Nanobody mutations against bacterial ribosomal protein bS6

The nanobody covers a β-sheet face of bS6, a protein of the small ribosomal subunit, along with neighboring loops and part of the C-terminal stretch. This surface mixes aromatic and aliphatic side chains with charged ones. All structures and binding effects described here are predicted by computation, not measured.

Target sequence: MPLYEHVMIARQDLSNTQAEGLIEHFGTVLSDNGGKLVDHEYWGVKTMAYKINKNRKGHYAFLRSDAPAPAVHEMERLMRLHDDVMRVLTIKVDEHAELPSVQMQKREERGDRRERR

Starting nanobody: QVQLVESGGGLVQAGGSLRLSCAASGSGFIPYYMGWYRQAPGKERELVAAINVFGSIYYADSVKGRFTISRDNAKNTVYLQMNSLKPEDTAVYYCNFYLFIVSDDDLSLEEYWGKGTPVTVSS

Here is the predicted structure of the unmutated complex.
């Protein structure tokens, strides 16, 4: 099953408990759609370099999923619609967290290295 | 605009130590991955050590037990403590960051490389 890593930024006026509840909620969305939240890191409230909807801070959560693409798409769809979620990004990876350089290439083949844009 | 600034390289005798640092200057980003590569003359660039946002750490077999990677997220800085240095560690060391770039409309992942800092270990 494909592996993904996600970053989610939630609005600053949530409590830490509410922000952690978002992680649990979206983990349930994955499991309801045939995926699994494998791991997560909640980094707490951090100051952002730019304001997002007049927020200068946000709750930062990093998620690792093992899920089919449709499950990830549904989670992302719900994250983007959620009133408390300001930003989301998903990265497809070859392995969670062991060899970041492997994440960025090898699959694309022989010849040229695929560069990110 | 983001720039990576490496420091801490130089000439050292075998058995000695050096501490490399690499800081991402600028704003509007969050480090996802920070790593160190090296390239010795006539050889391909190789991954030495890396640390990611989840706290996972990688070391090449040739440096395990001698090198320690660490980070300071407040300063967007990665460090490589190199102990028990050997002549085989002589190389140009490059830092490599993947940064989440936060903007008004988007969040993207971008790759950056430092210019390299030479390390020479004499016997």
């Amino acid at each position: 099953m494909p592996l993904y890593e996600h970053v989610m930024i939630a609005r600053q006026d949530l409590s830490n408990t509410q922000a952690e509840g978002l992680i649990e909620h979206f983990g349930t969305v994955l499991s309801d759609n045939g995926g699994k939240l494998v791991d997560h890191e909640y980094w707490g409230v951090k100051t952002m370099a730019y304001k997002i909807n007049k927020n200068r801070k946000g709750h930062y959560a990093f998620l690792r999923s093992d899920a089919p693409a449709p499950a990830v798409h549904e989670m992302e769809r719900l994250m983007r619609l959620h009133d408390d979620v300001m930003r989301v990004l998903t990265i497809k990876v070859d392995e969670h967290a062991e060899l970041p350089s492997v994440q960025m290439q090898k699959r694309e083949e022989r010849g040229d290295r695929r560069e990110r844009r | 605009q983001v720039q990576l600034v490496e420091s801490g390289g130089g000439l050292v005798q075998a058995g000695g130590s050096l501490r490399l640092s690499c800081a991402a200057s600028g704003s509007g980003f969050i480090p996802y991955y920070m790593g160190w590569y090296r390239q010795a003359p006539g050889k391909e660039r190789e991954l030495v050590a890396a640390i990611n946002v989840f706290g996972s750490i990688y070391y090449a077999d040739s440096v395990k037990g001698r090198f320690t990677i660490s980070r300071d997220n407040a300063k967007n800085t990665v460090y490589l403590q190199m102990n028990s240095l050997k002549p085989e560690d002589t190389a140009v060391y490059y830092c490599n960051f993947y940064l989440f770039i936060v903007s008004d409309d988007d969040l993207s992942l971008e790759e950056y490389w430092g210019k390299g800092t030479p390390v020479t270990v004499s016997s």

Residues are numbered sequentially along each chain, without an antibody numbering scheme. Every mutation is in the nanobody, and each design is made from, and compared with, the best design so far.

Design 1. The mutation p.Phe54Leu replaces a CDR2 ring that lies against target Glu5, Glu41, Phe62, Leu63 and Arg64. Predicted affinity is essentially unchanged, and the starting design stays in place. Leucine still reaches Glu41, Phe62 and Arg64, while binder Phe100 trades target Phe62 for Trp43 and binder Asn73 leaves Trp43. A smaller hydrophobic side chain apparently covers enough of this site.

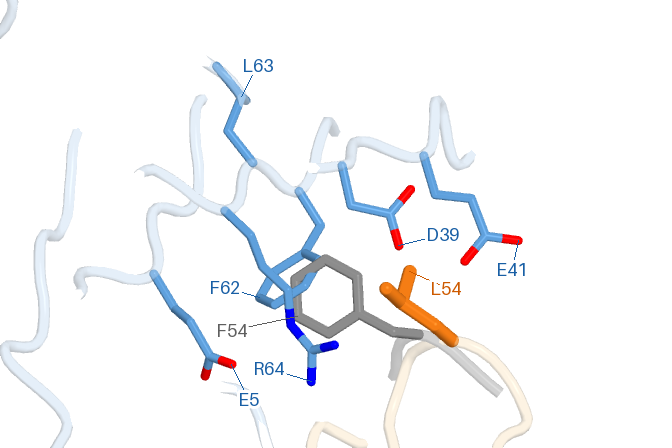
The p.Phe54Leu site with target Glu5, Glu41, Phe62, Leu63 and Arg64, showing the old side chain in gray, the new one in orange and target residues in blue. Dashes in these pictures mark polar contacts in a single prediction; the text goes by what most predictions agree on, which may be fewer bonds.

Design 2. With p.Phe54Tyr, the same ring, set between target Glu41, Phe62 and Arg64, acquires a hydroxyl. The mutation is computed to be unfavorable and is dropped. The model cannot place this variant reliably, so its contacts are unknown. Since leucine is tolerated, one possibility is that the site has no room or partner for a polar tip.

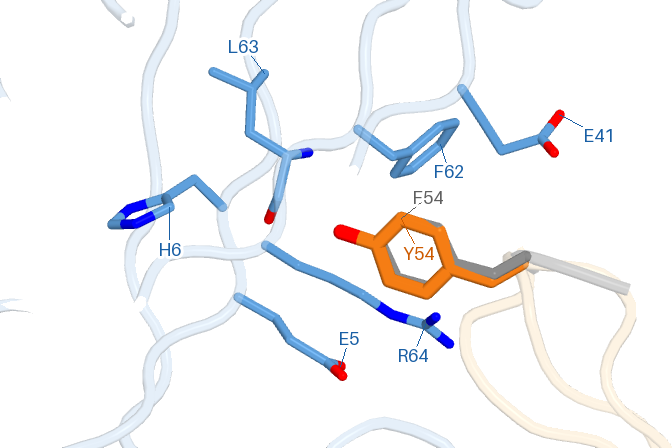
The p.Phe54Tyr variant laid onto the earlier pose, with target Glu5, Glu41, Phe62 and Arg64.

Design 3. In CDR1, p.Ile30Val removes a methyl group from a residue resting on target Tyr60 and Phe62. Predicted affinity increases, making this the best design so far. Valine keeps both rings and also meets target Trp43 and Lys46, suggesting that the shorter branch settles more fully into this aromatic patch. In CDR3, Ser103 gains contact with target Tyr50 and loses its backbone hydrogen bond to Arg87.

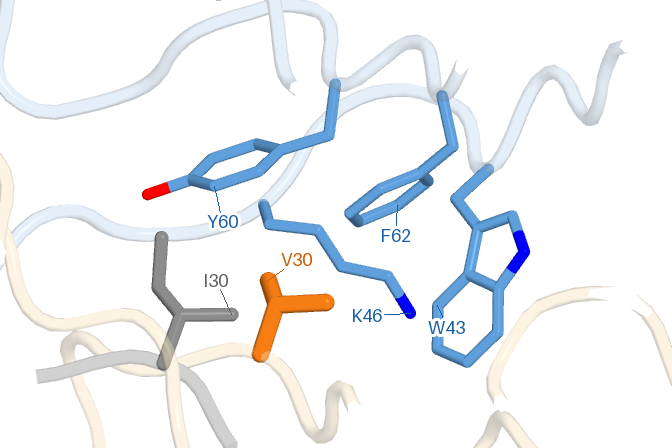
The p.Ile30Val site among target Trp43, Lys46, Tyr60 and Phe62.

Design 4. The mutation p.Gly28Met adds a side chain where CDR1 only grazes target Thr47, Met48 and Ala49. By the model, the nanobody is about as likely to bind as before, and glycine stays. Methionine makes fuller contact with that loop, and binder Ser103 recovers its backbone hydrogen bond to target Arg87. The cost of ordering a flexible side chain may cancel these gains.

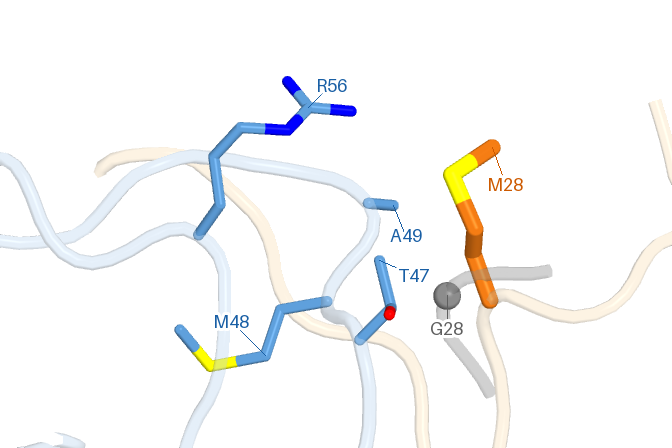
The p.Gly28Met site beside target Thr47, Met48 and Ala49.

Design 5. Ser56 in CDR2 makes only glancing contact with target Arg64 and Glu98, and p.Ser56Asp gives it a negative charge. This is computed to be favorable and is carried forward alongside Val30. Aspartate forms a salt bridge with Arg64, the likeliest source of the gain. The backbones of binder Gly28 and target Ala49 also form a hydrogen bond, while binder Ser103 leaves target Tyr50.

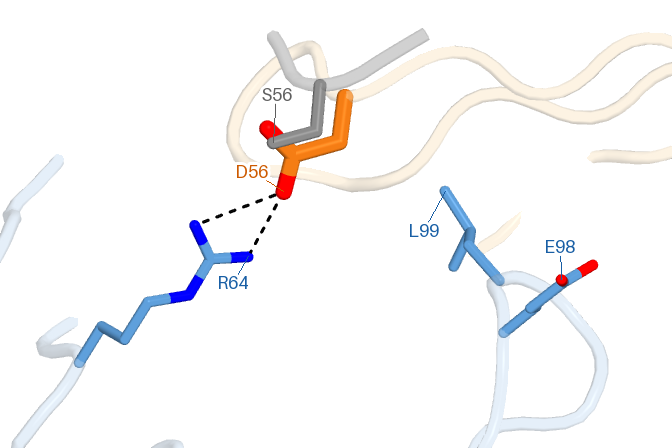
The p.Ser56Asp site with target Arg64, Glu98 and Leu99.

Design 6. In CDR3, p.Tyr98Asp puts a short acid in place of a ring that contacts target Met104. Predicted affinity decreases sharply, so tyrosine is retained. Aspartate finds a salt bridge with target Lys106, but the nanobody sits differently and its Phe54 loses contact with target His40. The new charge pair apparently cannot replace the ring's contribution to holding the interface in position.

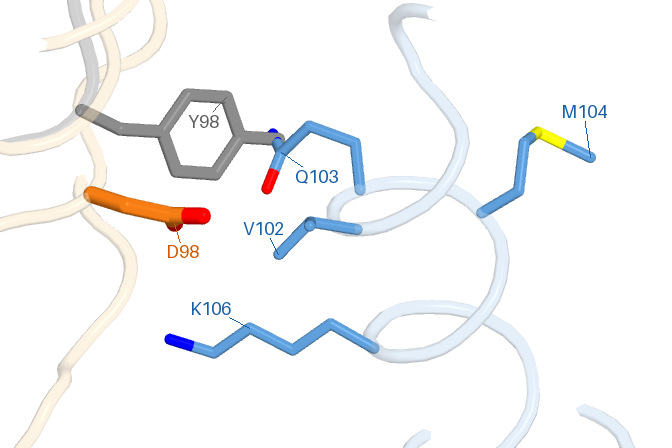
The p.Tyr98Asp site near target Gln103, Met104 and Lys106.

Design 7. The mutation p.Asn52Gly removes a CDR2 side chain that leans on target Leu99. The result is more likely to bind, by the model, and becomes the best design so far, with Val30, Gly52 and Asp56. Glycine has no lasting contact with the target, but binder Phe54 now reaches target Asp39, and binder Asp56 lies near the similarly charged target Glu5. The benefit is probably indirect, with extra room or backbone freedom letting CDR2 seat better.

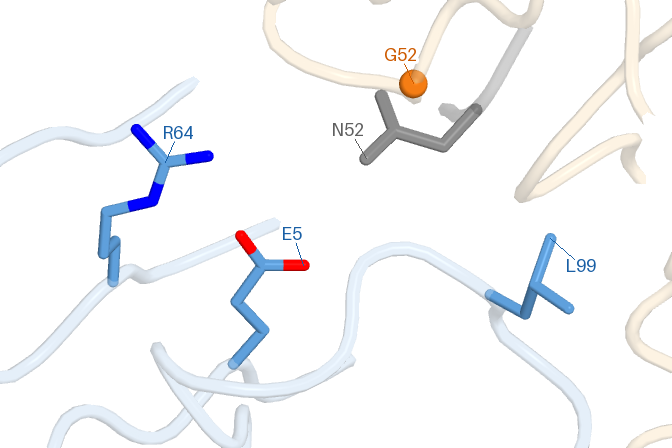
The p.Asn52Gly site with target Glu5, Arg64 and Leu99.

Design 8. Asp104 of CDR3 sits against target Tyr50, and p.Asp104Glu lengthens it by one methylene. Predicted affinity holds about level, and the mutation is not adopted. Glutamate keeps the Tyr50 contact, and a backbone hydrogen bond to target Arg87 appears. As in design 4, gaining a backbone bond to this arginine brings no evident advantage.

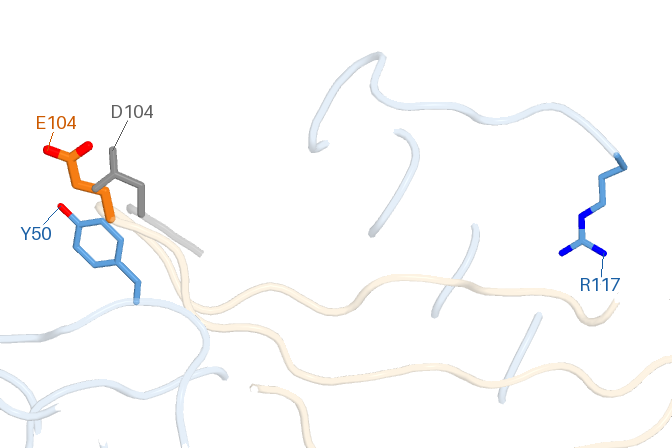
The p.Asp104Glu site with target Tyr50 and Arg117.

Design 9. The mutation p.Tyr98His places a smaller, more polar ring at a position that now only brushes target Met104. It is computed to be unfavorable, and tyrosine remains. Histidine contacts target Pro100, and the nanobody changes position. Tyrosine's slight contact does not explain the loss; it may support the shape of CDR3 in a way that neither histidine nor aspartate can.

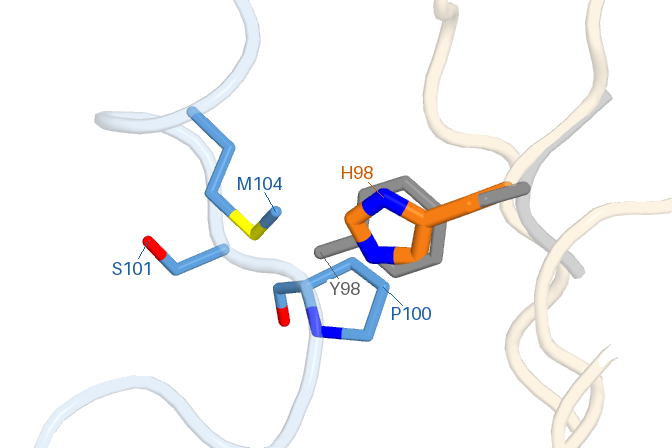
The p.Tyr98His site with target Pro100, Ser101 and Met104.

Design 10. With p.Asp106Tyr, an aromatic ring replaces a CDR3 acid that has only marginal contact with target Arg87. Predicted affinity decreases, so the mutation is set aside. Tyrosine is just as loosely associated with Arg87, and the contacts offer no explanation. Losing a negative charge near this arginine and the target's arginine-rich tail could contribute.

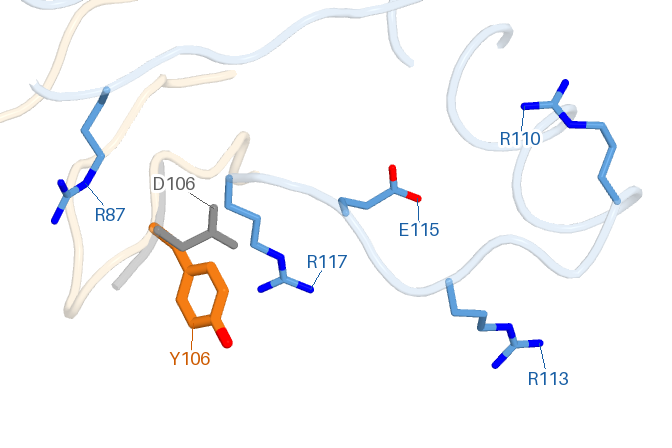
The p.Asp106Tyr site with target Arg87, Arg110, Arg113 and Arg117.

Design 11. Leu107 of CDR3 nestles against target Val7, Ile9, Arg87 and Leu89, and p.Leu107Phe enlarges it. The model makes this variant less likely to bind, and leucine is kept. Phenylalanine retains those partners and adds target Val88, but the nanobody is displaced. The rigid ring probably fits this largely aliphatic patch only at the expense of the surrounding interface.

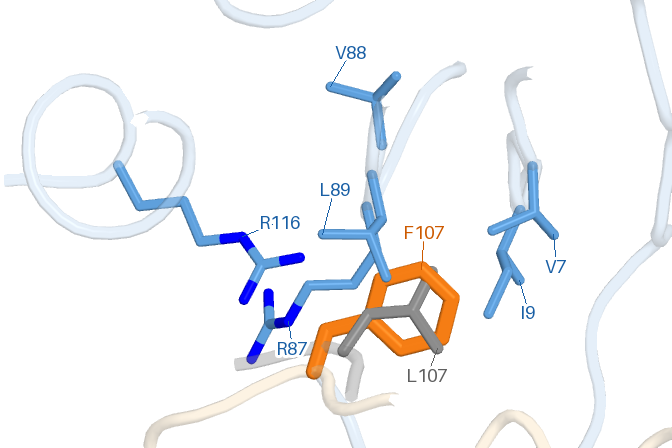
The p.Leu107Phe site with target Val7, Ile9, Arg87, Val88 and Leu89.

Design 12. The mutation p.Asp56Phe replaces the CDR2 acid that pairs with target Arg64 and lies close to Glu5. It is computed to be strongly unfavorable and is discarded. Phenylalanine contacts target Ala97, binder Phe54 gains a backbone hydrogen bond to target Glu41, and binder Tyr98 meets target Val102. Together with design 5, this suggests that the salt bridge outweighs both these contacts and any repulsion from Glu5.

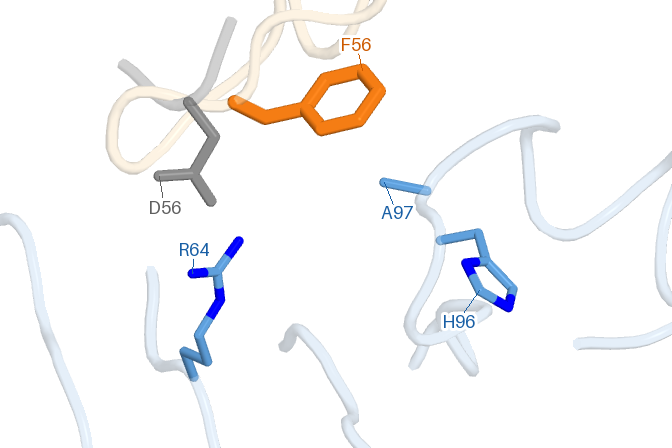
The p.Asp56Phe site with target Arg64, His96 and Ala97.

Design 13. Here p.Tyr98Asp is made with Gly52 present, in a design where the tyrosine only skims target Met104. Predicted affinity decreases, and tyrosine again stays. This time aspartate pairs with target Arg107, binder Tyr33 meets target Gln103, and the binding orientation changes. Every replacement at position 98 moves the nanobody, which supports a structural role for the tyrosine.

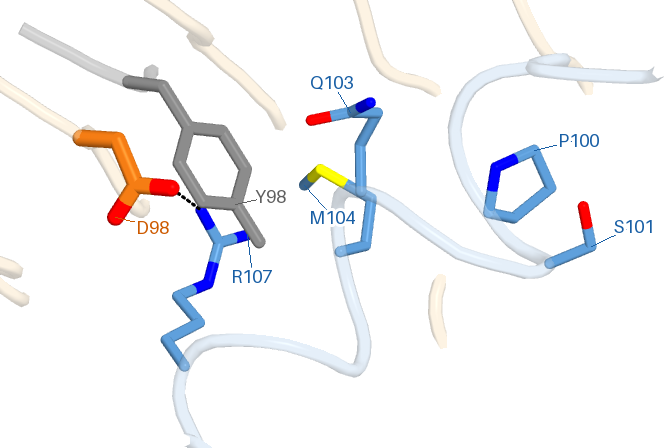
The p.Tyr98Asp site with target Gln103, Met104 and Arg107.

Design 14. In CDR2, p.Tyr58Asp exchanges a ring lying against target Glu98 for an acid. The nanobody is far less likely to bind, by the model, so Tyr58 is preserved. Aspartate keeps no consistent contact with the target, and the complex rearranges. Losing the ring's broad surface and bringing a negative charge toward Glu98 are both plausible causes, and this design cannot separate them.

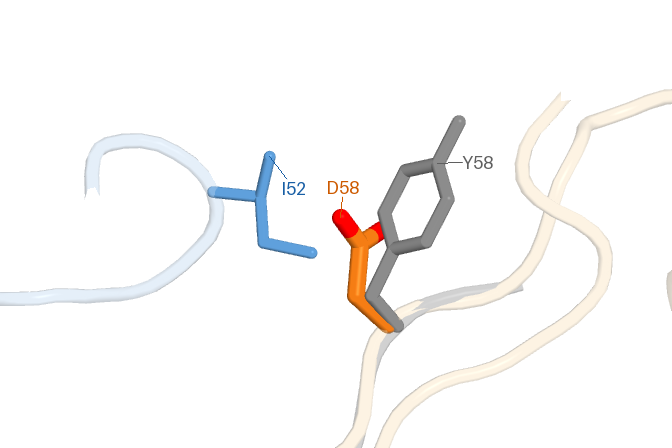
The p.Tyr58Asp site with target Ile52, with the earlier binder laid onto the new pose.

Design 15. The mutation p.Val30Phe introduces a ring where CDR1 meets target Trp43, Lys46, Tyr60 and Phe62. Predicted affinity decreases steeply, and valine stays. Phenylalanine touches the same residues, so the identity of its partners does not account for the drop. With valine ahead of isoleucine and far ahead of phenylalanine, limited space is the likely explanation.

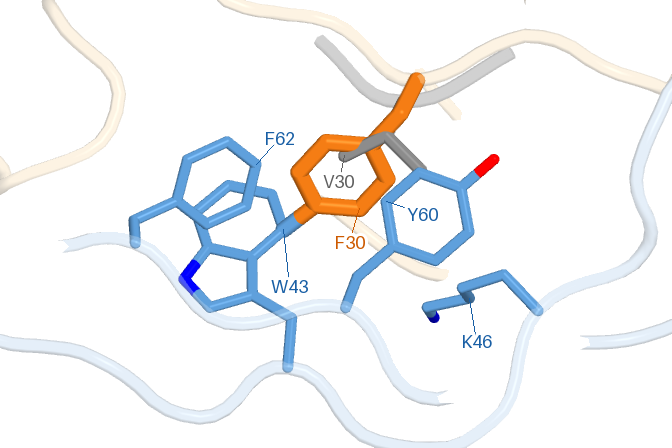
The p.Val30Phe site among target Trp43, Lys46, Tyr60 and Phe62.

Design 16. With p.Asp104Phe, the CDR3 acid beside target Tyr50 becomes aromatic. The mutation is computed to be roughly neutral and is not carried forward. Phenylalanine also lies against Tyr50. Since aspartate, glutamate and phenylalanine fare alike, this contact seems to depend little on charge or size.

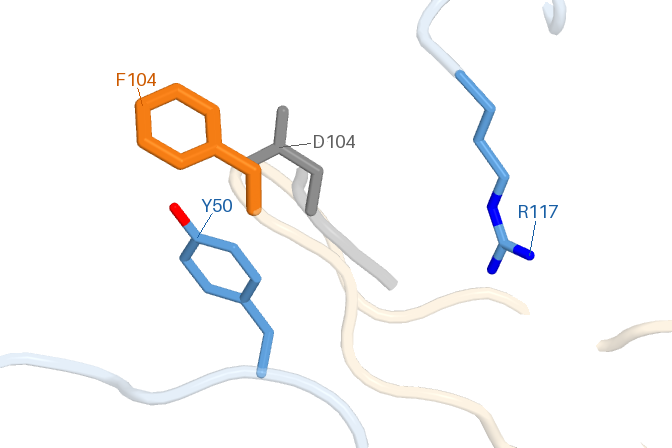
The p.Asp104Phe site with target Tyr50 and Arg117.

Design 17. Tyr32 in CDR1 hydrogen-bonds to target Glu5 and contacts Ile91 and Met104; p.Tyr32Phe removes its hydroxyl. This is computed to be highly unfavorable, and tyrosine is retained. The ring now lies against target Glu5, Phe62 and Ile91, while binder Tyr33 takes up a hydrogen bond to Glu5. That substitute appears insufficient, suggesting that the carboxylate is best served by a donor at position 32.

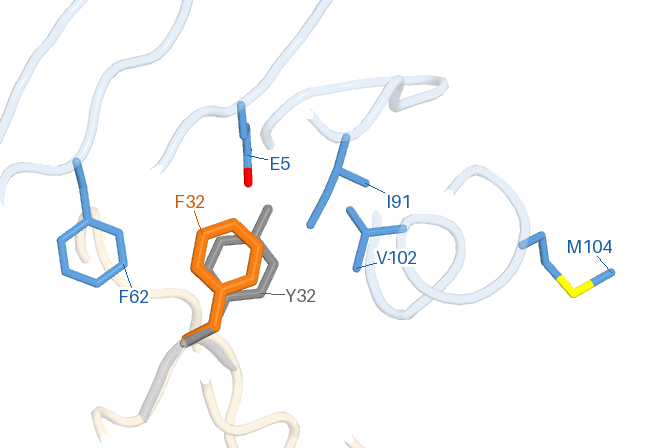
The p.Tyr32Phe site with target Glu5, Phe62, Ile91 and Met104.

The best design overall is design 7, which combines p.Ile30Val, p.Asn52Gly and p.Ser56Asp. Its predicted affinity is much higher than that of the starting nanobody, and its interface is modeled with confidence.

Final nanobody: QVQLVESGGGLVQAGGSLRLSCAASGSGFVPYYMGWYRQAPGKERELVAAIGVFGDIYYADSVKGRFTISRDNAKNTVYLQMNSLKPEDTAVYYCNFYLFIVSDDDLSLEEYWGKGTPVTVSS

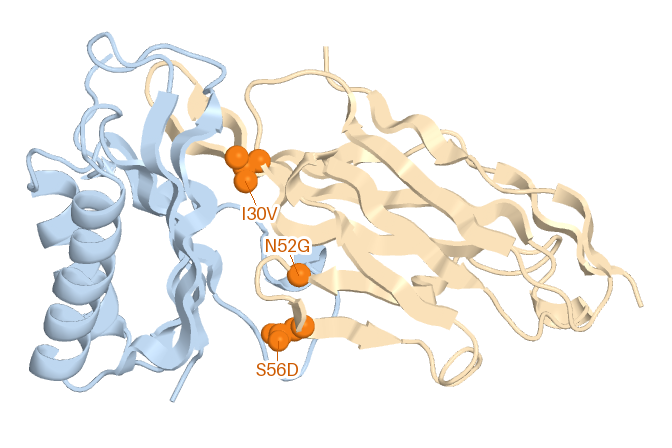
The whole final complex, with the target in pale blue, the binder in pale orange and the side chains that differ from the start as orange spheres.

Against bS6, the predictions favor closely fitted hydrophobic side chains across the sheet. Target Phe62 is a hub, contacted by binder Val30, Val53, Phe54 and Phe100. Position 30 does best with small, branched valine against target Trp43 and Tyr60. Position 54 accepts phenylalanine or leucine, and position 107 prefers leucine to phenylalanine over target Val7, Ile9 and Leu89. Binder Val53 and Phe100 are untested, so their importance rests on modeled contacts alone.

The predictions also favor specific polar partners: the Tyr32 hydroxyl for target Glu5, and an acid at binder position 56 for target Arg64. Around these, they prefer glycine at 52, tyrosine at 58 and 98, and aspartate over tyrosine at 106. Binder positions 28 and 104 tolerate the replacements tried without a computed gain.

The changes to avoid, by the model, are added bulk at binder positions 30 and 107, a hydroxyl on the ring at 54, loss of the hydroxyl at 32 or the acid at 56, and aspartate in place of Tyr58 or Tyr98. A new contact or salt bridge is not enough to raise predicted affinity here, and every mutation that repositions the nanobody is computed to be unfavorable.